# Side-chain swaps in a minibinder against phosphopantetheine adenylyltransferase

The target was phosphopantetheine adenylyltransferase from the Burkholderia cepacia complex.

Target sequence: MKKKQKTIGLIGGSFDPITLGHAHLFVEGGRMFDELHIVTGVNPSKKYLFSADEREALVRAVVADLSIQVPVHFHYLKDRLLIQLASDLGVTHLVRGIRSTEDFNYETQMERVNRKINPGISTVYLVPPAELSEVSSSTVKGLVGFEGWEQIVGQYVHPMVLKALAHKHIASQCKEV

Starting binder sequence: MPTLIIHVIPLEFDDEKYKYRIRVYVSDDDGDRPKPYEKDFVVDDLESLSKVFQFLFEKYQVFVKNGSDFDDLIKQ

Predicted structure:
């Protein structure tokens, strides 16, 4: 007798800001799993352009525009490993994006850690086409302020994210006296 | 626009070795759920896992550039 197990995916990230690469992970996750959990995390050693509340709000707004056909839940993660939250939520799969072989070296070390904590949770790695994977949140932030940046950055982020970036840029120039 | 999907499944620990089953898919943009690929890899340690990832990543880059059949690229 075959049992059909419910599959539950979890996608974590800083989303500072969310990019179209992240949106692609969410769309693919909705195709693979019966349920998704999207987790906005805080690394205490990392400086963020957007507050945690701003990041989660942008993630929710982008997801609302994606037409994902399964239930999507949103969480905030601070001072815990993603695998620990995944265990508490009954998640079956972590979903990770990788862009390069350098990303993979980090991910193999995390595979070791995750296995020790919960060997019942497996990881799915997504390698999107290079056009989506070549521009990170850090690269997006680094382009803001150059001549014509809105047209360039607009290729890699949702229009609502572009608007939020522009607002942050204007605010930062007002603080310089 | 195709996405390479690599599912890493931990297997039982055997004599202090880490065993993993690795399932590989290529998703397309048609909105259907990805189908399981026809071949698994089984590896015994993190170095071998890293080599399988590098192999798959390189074959995926050839697939994207040239349009070769991905199943043919990852045979053996």
């Amino acid at each position: 007798m075959k049992k059909k197990q419910k599959t539950i995916g979890l996608i974590g990230g800083s989303f500072d800001p969310i990019t179209l690469g992240h949106a692609h992970l969410f769309v693919e996750g909705g195709r693979m799993f019966d349920e998704l959990h999207i987790v906005t995390g805080v690394n205490p050693s990392k400086k963020y352009l957007f507050s945690a509340d701003e990041r989660e709000a942008l993630v929710r707004a982008v997801v609302a525009d994606l037409s994902i056909q399964v239930p999507v839940h949103f969480h905030y993660l601070k001072d815990r490993l993603l695998i620990q939250l995944a265990s508490d939520l009954g998640v079956t799969h972590l979903v990770r994006g990788i862009r390069s072989t350098e990303d993979f070296n980090y991910e193999t070390q995390m595979e070791r850690v995750n296995r020790k904590i919960n060997p019942g949770i497996s990881t799915v790695y997504l390698v999107p086409p290079a056009e989506l994977s070549e521009v990170s949140s850090s690269t997006v932030k680094g382009l803001v302020g150059f001549e014509g940046w809105e047209q360039i950055v607009g290729q890699y982020v949702h229009p609502m994210v572009l608007k939020a970036l522009a607002h942050k840029h204007i605010a930062s120039q007002c603080k310089e006296v | 626009m195709p996405t390479l999907i690599i599912h890493v499944i931990p297997l039982e620990f055997d004599d202090e070795k880490y065993k993993y089953r690795i399932r590989v898919y290529v998703s397309d943009d048609d909105g259907d759920r990805p189908k399981p690929y026809e071949k698994d890899f089984v590896v015994d340690d993190l170095e071998s896992l890293s080599k399988v990832f590098q192999f798959l990543f390189e074959k995926y880059q050839v697939f994207v550039k040239n349009g070769s059949d991905f199943d043919d690229l990852i045979k053996q």

All structures and binding outcomes here were predicted by computation rather than measured.

## 1. H7F and D29S

Predicted affinity stayed about the same with H7F and D29S. In the binder's first strand, H7 had rested against target H93 and V124 and hydrogen-bonded to S122. Phenylalanine could not make that bond but added contact with target M32, perhaps an even trade. Binder loop position 29 only grazed target R31 either way. The backbone bonds from binder L11 and K19 to target R115 also disappeared. The starting design remained the current lead.

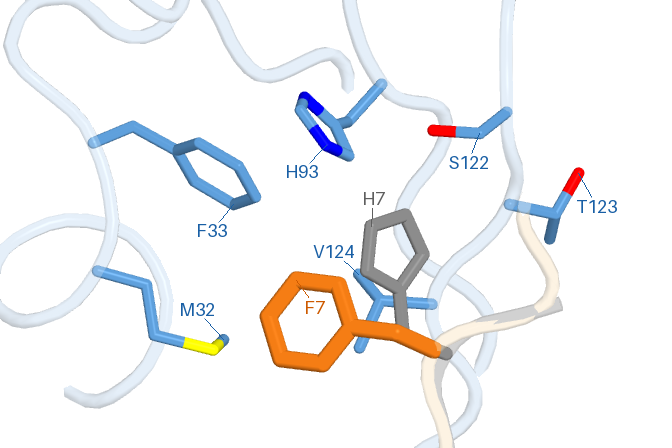
H7F near target M32, H93, S122 and V124, with the old side chain gray, the new one orange and the target's residues blue. In every panel, a dashed line is a polar contact in that particular model; a bond that most other predictions lack is treated as absent in the text.

## 2. G67S

Against the current lead, G67S left predicted affinity at baseline. This binder loop position made no lasting contact with the target as glycine or serine, which probably explained the indifference. Binder I5 lost touch with target L126 at no evident cost. The swap was not kept.

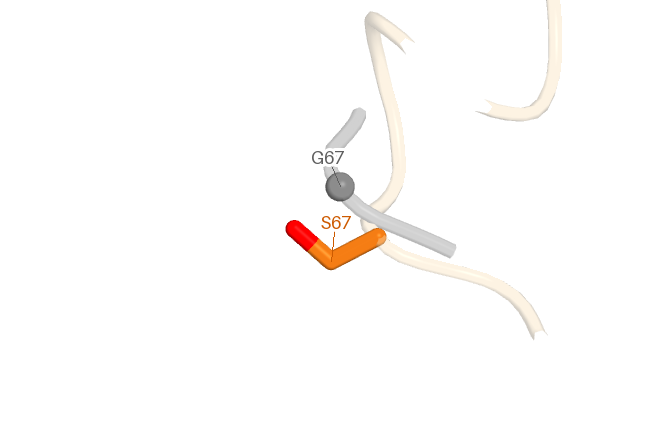
G67S, with no target residue close enough to be drawn.

## 3. L11F

L11F was classed as neutral for predicted affinity and was set aside. The backbone of binder loop residue L11 had hydrogen-bonded to target R115, whereas phenylalanine found no stable partner. Binder K19 also lost its bond to R115, while binder L49 gained contact with target F104. As in step 1, these backbone bonds seemed dispensable.

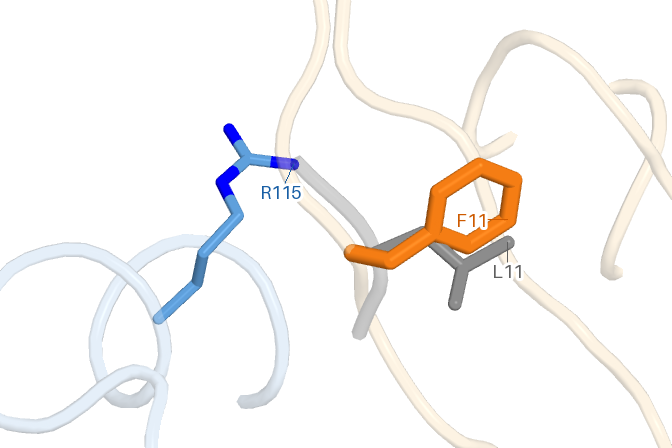
L11F beside target R115.

## 4. T3N

The binder carrying T3N showed essentially no change in predicted affinity. Early in the first strand, threonine and asparagine both hydrogen-bonded to target H24 and lay against L126. One small polar side chain apparently stood in for another, and the current lead kept T3.

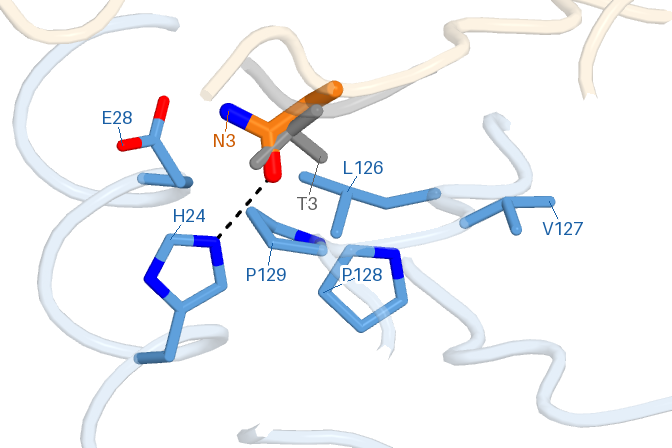
T3N among target H24, E28 and L126.

## 5. L4P and F57E

The L4P and F57E variant looked like a large step backward in predicted binding and was dropped. Binder L4 had paired its backbone with target V127 and nestled against that residue. F57, in the binder's first helix, had covered target S100, T101 and V127.

The variant could not be placed reliably on the target. Proline lacks the amide hydrogen used in strand pairing, and glutamate put a charge where an aromatic ring had been. Either could have been responsible.

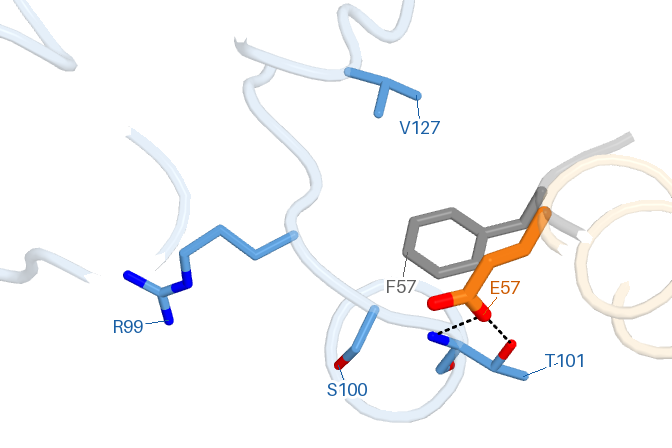
F57E near target R99, S100, T101 and V127.

## 6. F13D and F53L

With F13D and F53L, the binder was predicted to outperform the current lead, and it took over that role. Loop residue F13 had leaned on target R115. Aspartate only brushed it, although a negative charge suits an arginine neighbor. In the helix, F53 had contacted target F104 and Y125, and the smaller leucine retained F104.

Binder Y18 also gained contact with target R112, and binder R33 bonded to the backbone of target M32. Better charge matching or an easier helix fit might have helped, but neither swap was tested alone.

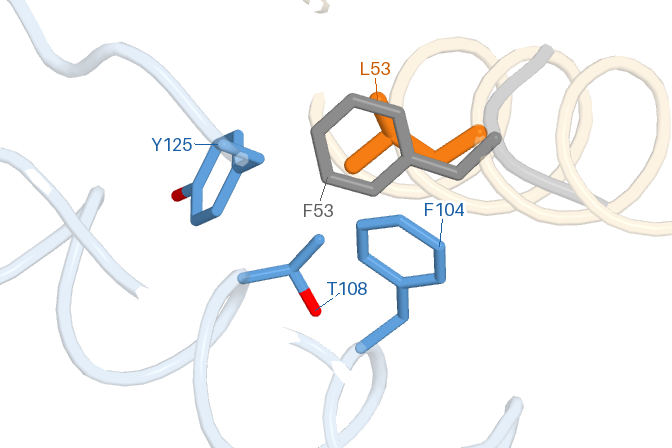
F53L beside target F104, T108 and Y125.

## 7. I6V

Predicted affinity fell sharply with I6V, which was rejected. Binder I6 had joined the first strand to target Y125 through a backbone hydrogen bond, and the variant had no dependable binding pose. Valine can make the same bond and is only one carbon smaller, so the contacts did not explain the loss. The extra carbon may have supported the packing that positioned the strand.

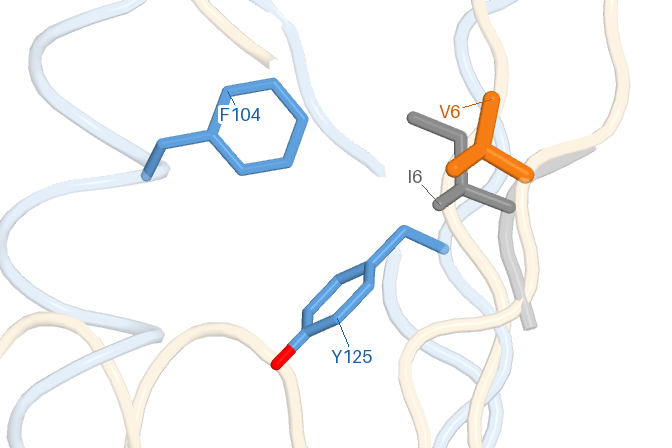
I6V near target F104 and Y125, with the variant laid onto the earlier design's pose.

## 8. R33K and L53Y

Relative to the current lead, R33K with L53Y lowered predicted affinity. Binder loop residue R33 had lain against target M32, bonded to its backbone and formed a salt bridge with target D34. Lysine kept the charge but merely skimmed R31 and M32.

Tyrosine at binder position 53 still met target F104, though binder I5 lost target L126 and binder F57 lost target R99. The weakened loop contacts or a bulkier, more polar helix residue could have been the cause. Neither swap was kept.

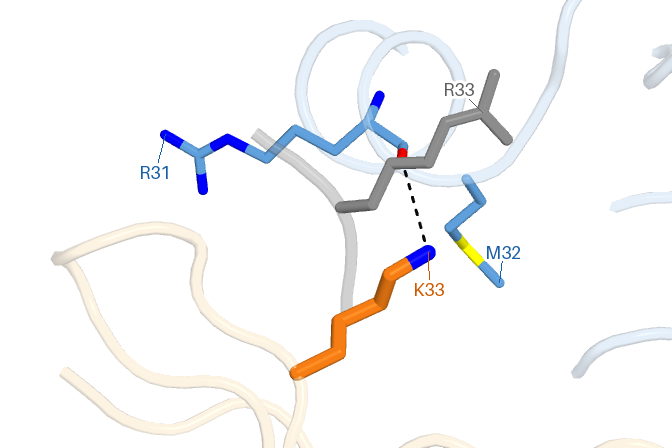
R33K near target R31 and M32, with the old binder laid onto the new pose.

## 9. F57Y

F57Y counted as a neutral swap in predicted affinity. In the current lead, the helix residue F57 spread across target I98, R99, S100, T101, F104 and V127. Tyrosine covered much the same surface and hydrogen-bonded to the R99 backbone, while binder R33 lost its bonds to target M32 and D34. The shared aromatic ring was probably what mattered, and F57 stayed.

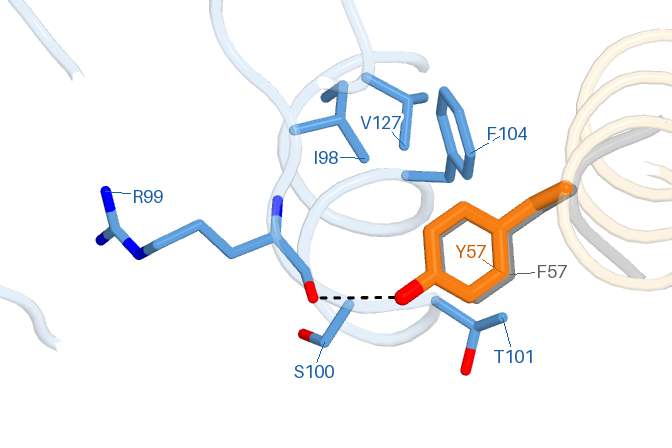
F57Y against target I98, R99, S100, T101, F104 and V127.

## 10. L4N

Compared with the current lead, the binder carrying L4N showed a large loss of predicted affinity and was discarded. Leucine had met target V127 with both backbone and side chain, but no reliable pose emerged with asparagine. Unlike the proline of step 5, asparagine retains its amide hydrogen. This suggested that the position needed a hydrophobic side chain as well as a backbone able to pair.

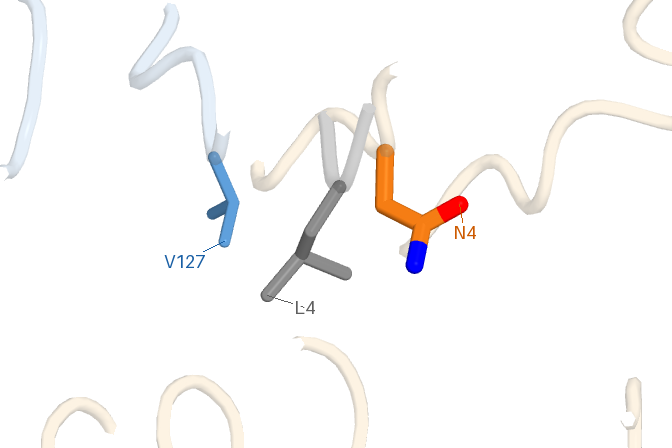
L4N beside target V127.

## 11. L46P

L46P looked like an improvement in predicted binding and became the current lead. At the start of the binder's first helix, leucine had touched only target R112. Proline fitted against T108, Q109 and R112, and its backbone hydrogen-bonded to T108.

Binder Y20 gained a hydrogen bond to target E111, and binder S50 settled against target F104 and bonded to its backbone. Binder R33 gave up its bonds to target M32 and D34. Proline is well tolerated at the beginning of a helix, and its compact ring plausibly let this one sit closer to the target.

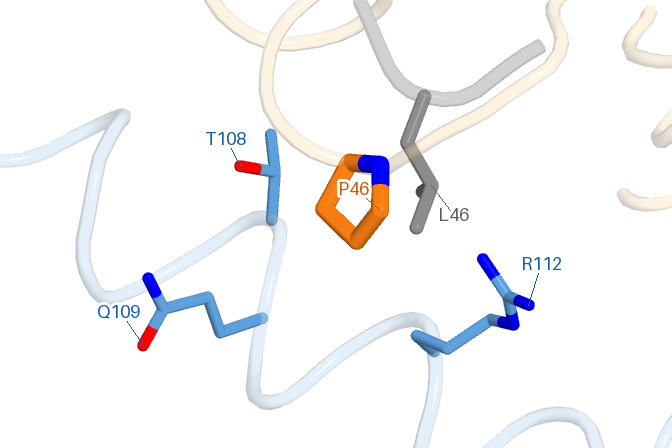
L46P against target T108, Q109 and R112.

## 12. Y18A

The Y18A variant was predicted to underperform the current lead and was not carried forward. From the binder's second strand, Y18 had lain against target R112 and R115 and hydrogen-bonded to R112. Alanine reached only R115. Binder S50 also lost its bonds to the backbone of target F104 and N105, though binder H7 gained packing with target S122. Tyrosine likely suited this site because its ring can lie along arginine side chains while its hydroxyl accepts a hydrogen bond.

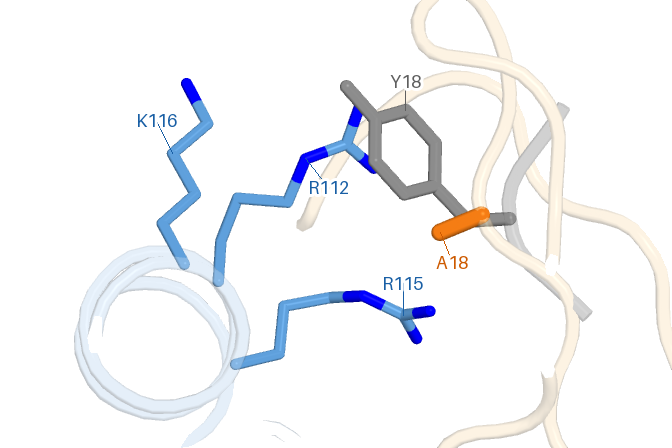
Y18A near target R112, R115 and K116.

## 13. S50A

Predicted affinity went down with S50A, so serine stayed. In the binder's helix, S50 had hydrogen-bonded to the backbone of target F104 and N105 and to the N105 side chain. Alanine preserved the packing against F104 and T108 but made none of those bonds, pointing to the hydroxyl as the useful feature. A salt bridge from binder D13 to target R115, present in the current lead, also vanished, while binder R33 regained a bond to the target R31 backbone.

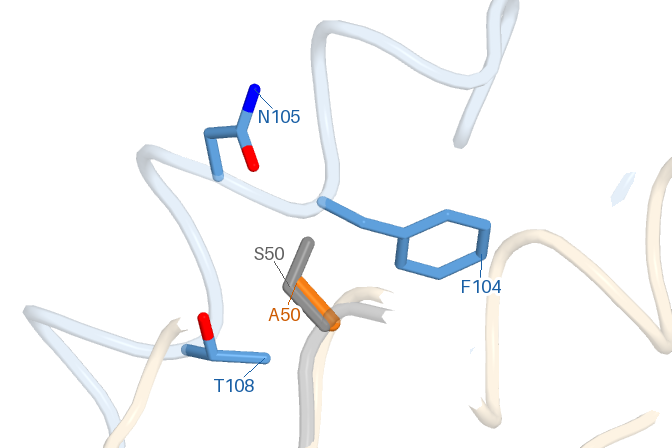
S50A beside target F104, N105 and T108.

## 14. T3N and L53I

With the current lead as baseline, T3N and L53I greatly lowered predicted affinity, and both were dropped. Binder N3 kept the bond to target H24 but lay against E28 instead of L126. Isoleucine at position 53 touched target F104 and Y125, as leucine did in this lead. However, binder S50 lost its bonds to the target backbone, and binder Q54 lost contact with target T101.

T3N had been neutral in step 4, so suspicion fell on isoleucine, whose branch near the backbone might have shifted the helix. That earlier test used a different lead, leaving the attribution uncertain.

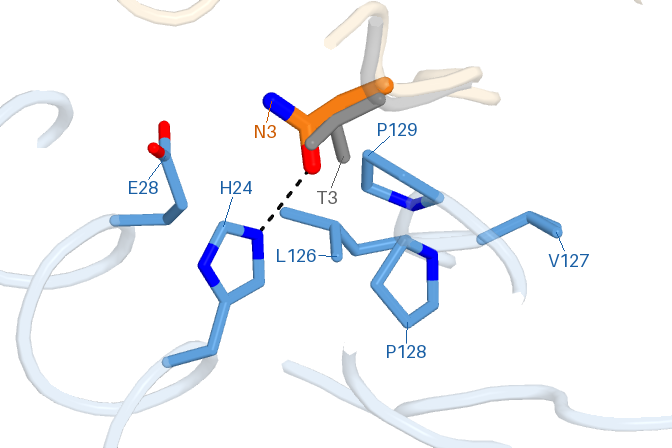
T3N near target H24, E28 and L126.

## 15. K19S and E58M

The pair K19S and E58M was rated neutral for predicted affinity and was not adopted. Position 19, in the binder's second strand, bonded to target R115 through its backbone, which serine did equally well. In the helix, methionine at 58 rested on target T101, which glutamate had scarcely reached. That added contact brought no evident net benefit.

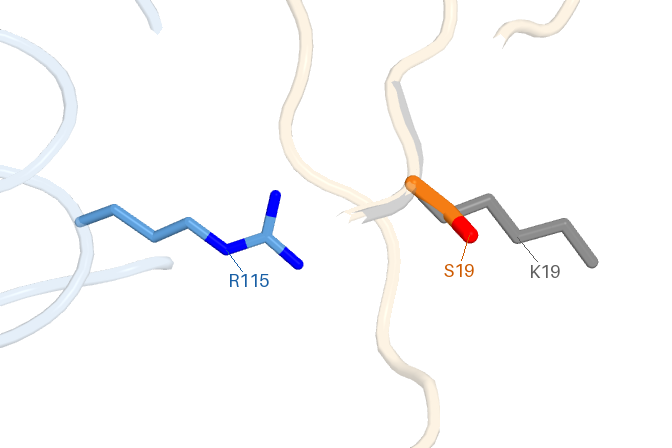
K19S beside target R115.

## 16. V8H

The binder carrying V8H showed a steep loss of predicted affinity, and valine was retained. In the first strand, V8 had paired with the backbone of target T123 and packed against Y125. Histidine kept these contacts and added a hydrogen bond and packing with target E111.

Meanwhile, binder Y20 lost its bond to E111, and binder P46 came away from target T108. The larger, polar ring seemed to have gained its own bond by displacing its neighbors.

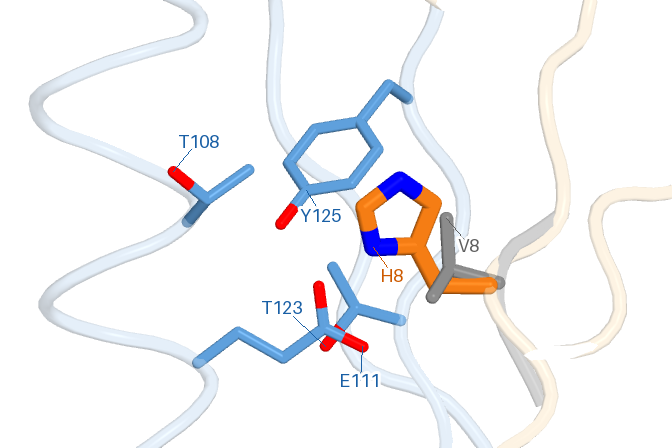
V8H among target T108, E111, T123 and Y125.

## 17. P10L and D45L

The P10L and D45L variant looked like a major setback in predicted binding, and the current lead stood. At the end of the binder's first strand, P10 had fitted against target R115 and S122, whereas leucine kept only R115. Binder D45, just before the helix, had grazed target R112, and leucine there made no lasting contact.

Binder L11 and D13 lost their bonds to target R115, and binder Y18 lost its packing on R112, although binder Y20 gained a bond to R115. Proline may have shaped the following loop, or aspartate may have capped the helix, but the paired swaps could not be separated.

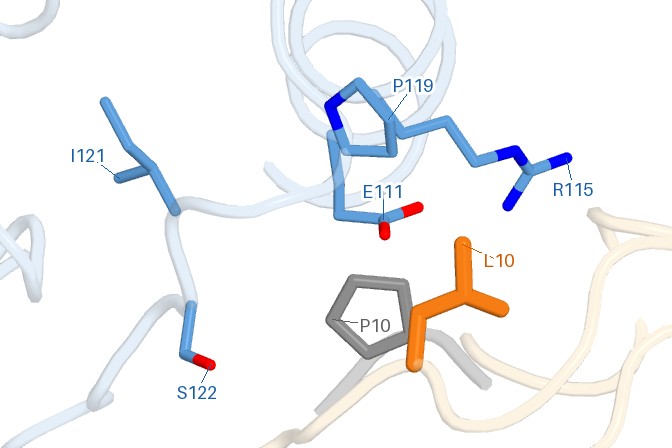
P10L near target E111, R115, P119, I121 and S122.

## What this target wanted from a binder

The best design came from step 11 and carried F13D, F53L and L46P. Its predicted binding was far better than the starting design's, with a confidently modelled interface.

Final binder sequence: MPTLIIHVIPLEDDDEKYKYRIRVYVSDDDGDRPKPYEKDFVVDDPESLSKVLQFLFEKYQVFVKNGSDFDDLIKQ

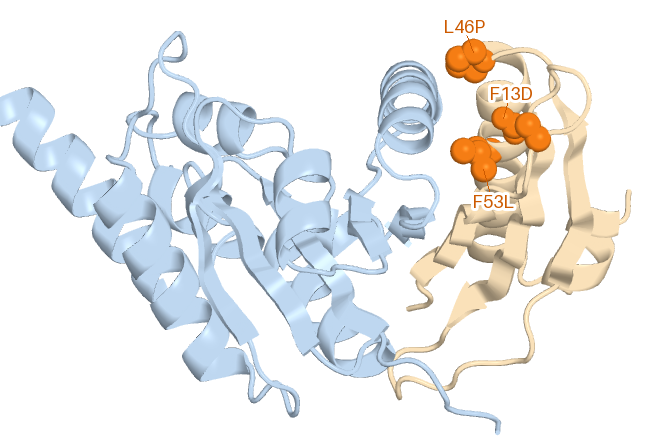
The whole final complex, with the target pale blue, the binder pale orange and the side chains that differ from the start shown as orange spheres.

The predictions favored a binder strand paired with target T123, Y125 and V127 and carrying the hydrophobic side chains L4, I6 and V8. Even the small trim from isoleucine to valine was costly, as were asparagine at 4 and histidine at 8.

Along the binder's helix, they favored compact proline at 46 against target T108, a serine hydroxyl at 50 for target F104 and N105, and an aromatic ring at 57 over the patch around target T101 and V127. Leucine was the best-supported choice at 53, although every swap there came with a second change.

Around target E111, R112 and R115, the favored design presented tyrosines at binder positions 18 and 20, aspartate at 13 and proline at 10. Of these, only Y18 was tested alone. Binder positions 3, 11 and 67 each tolerated a single swap, and positions 7, 19, 29 and 58 did so in pairs.

Overall, the predictions argued against putting polar residues in place of the strand's hydrophobic ones, stripping the bonding groups from Y18 or S50, or adding a contact that disturbed those already in place.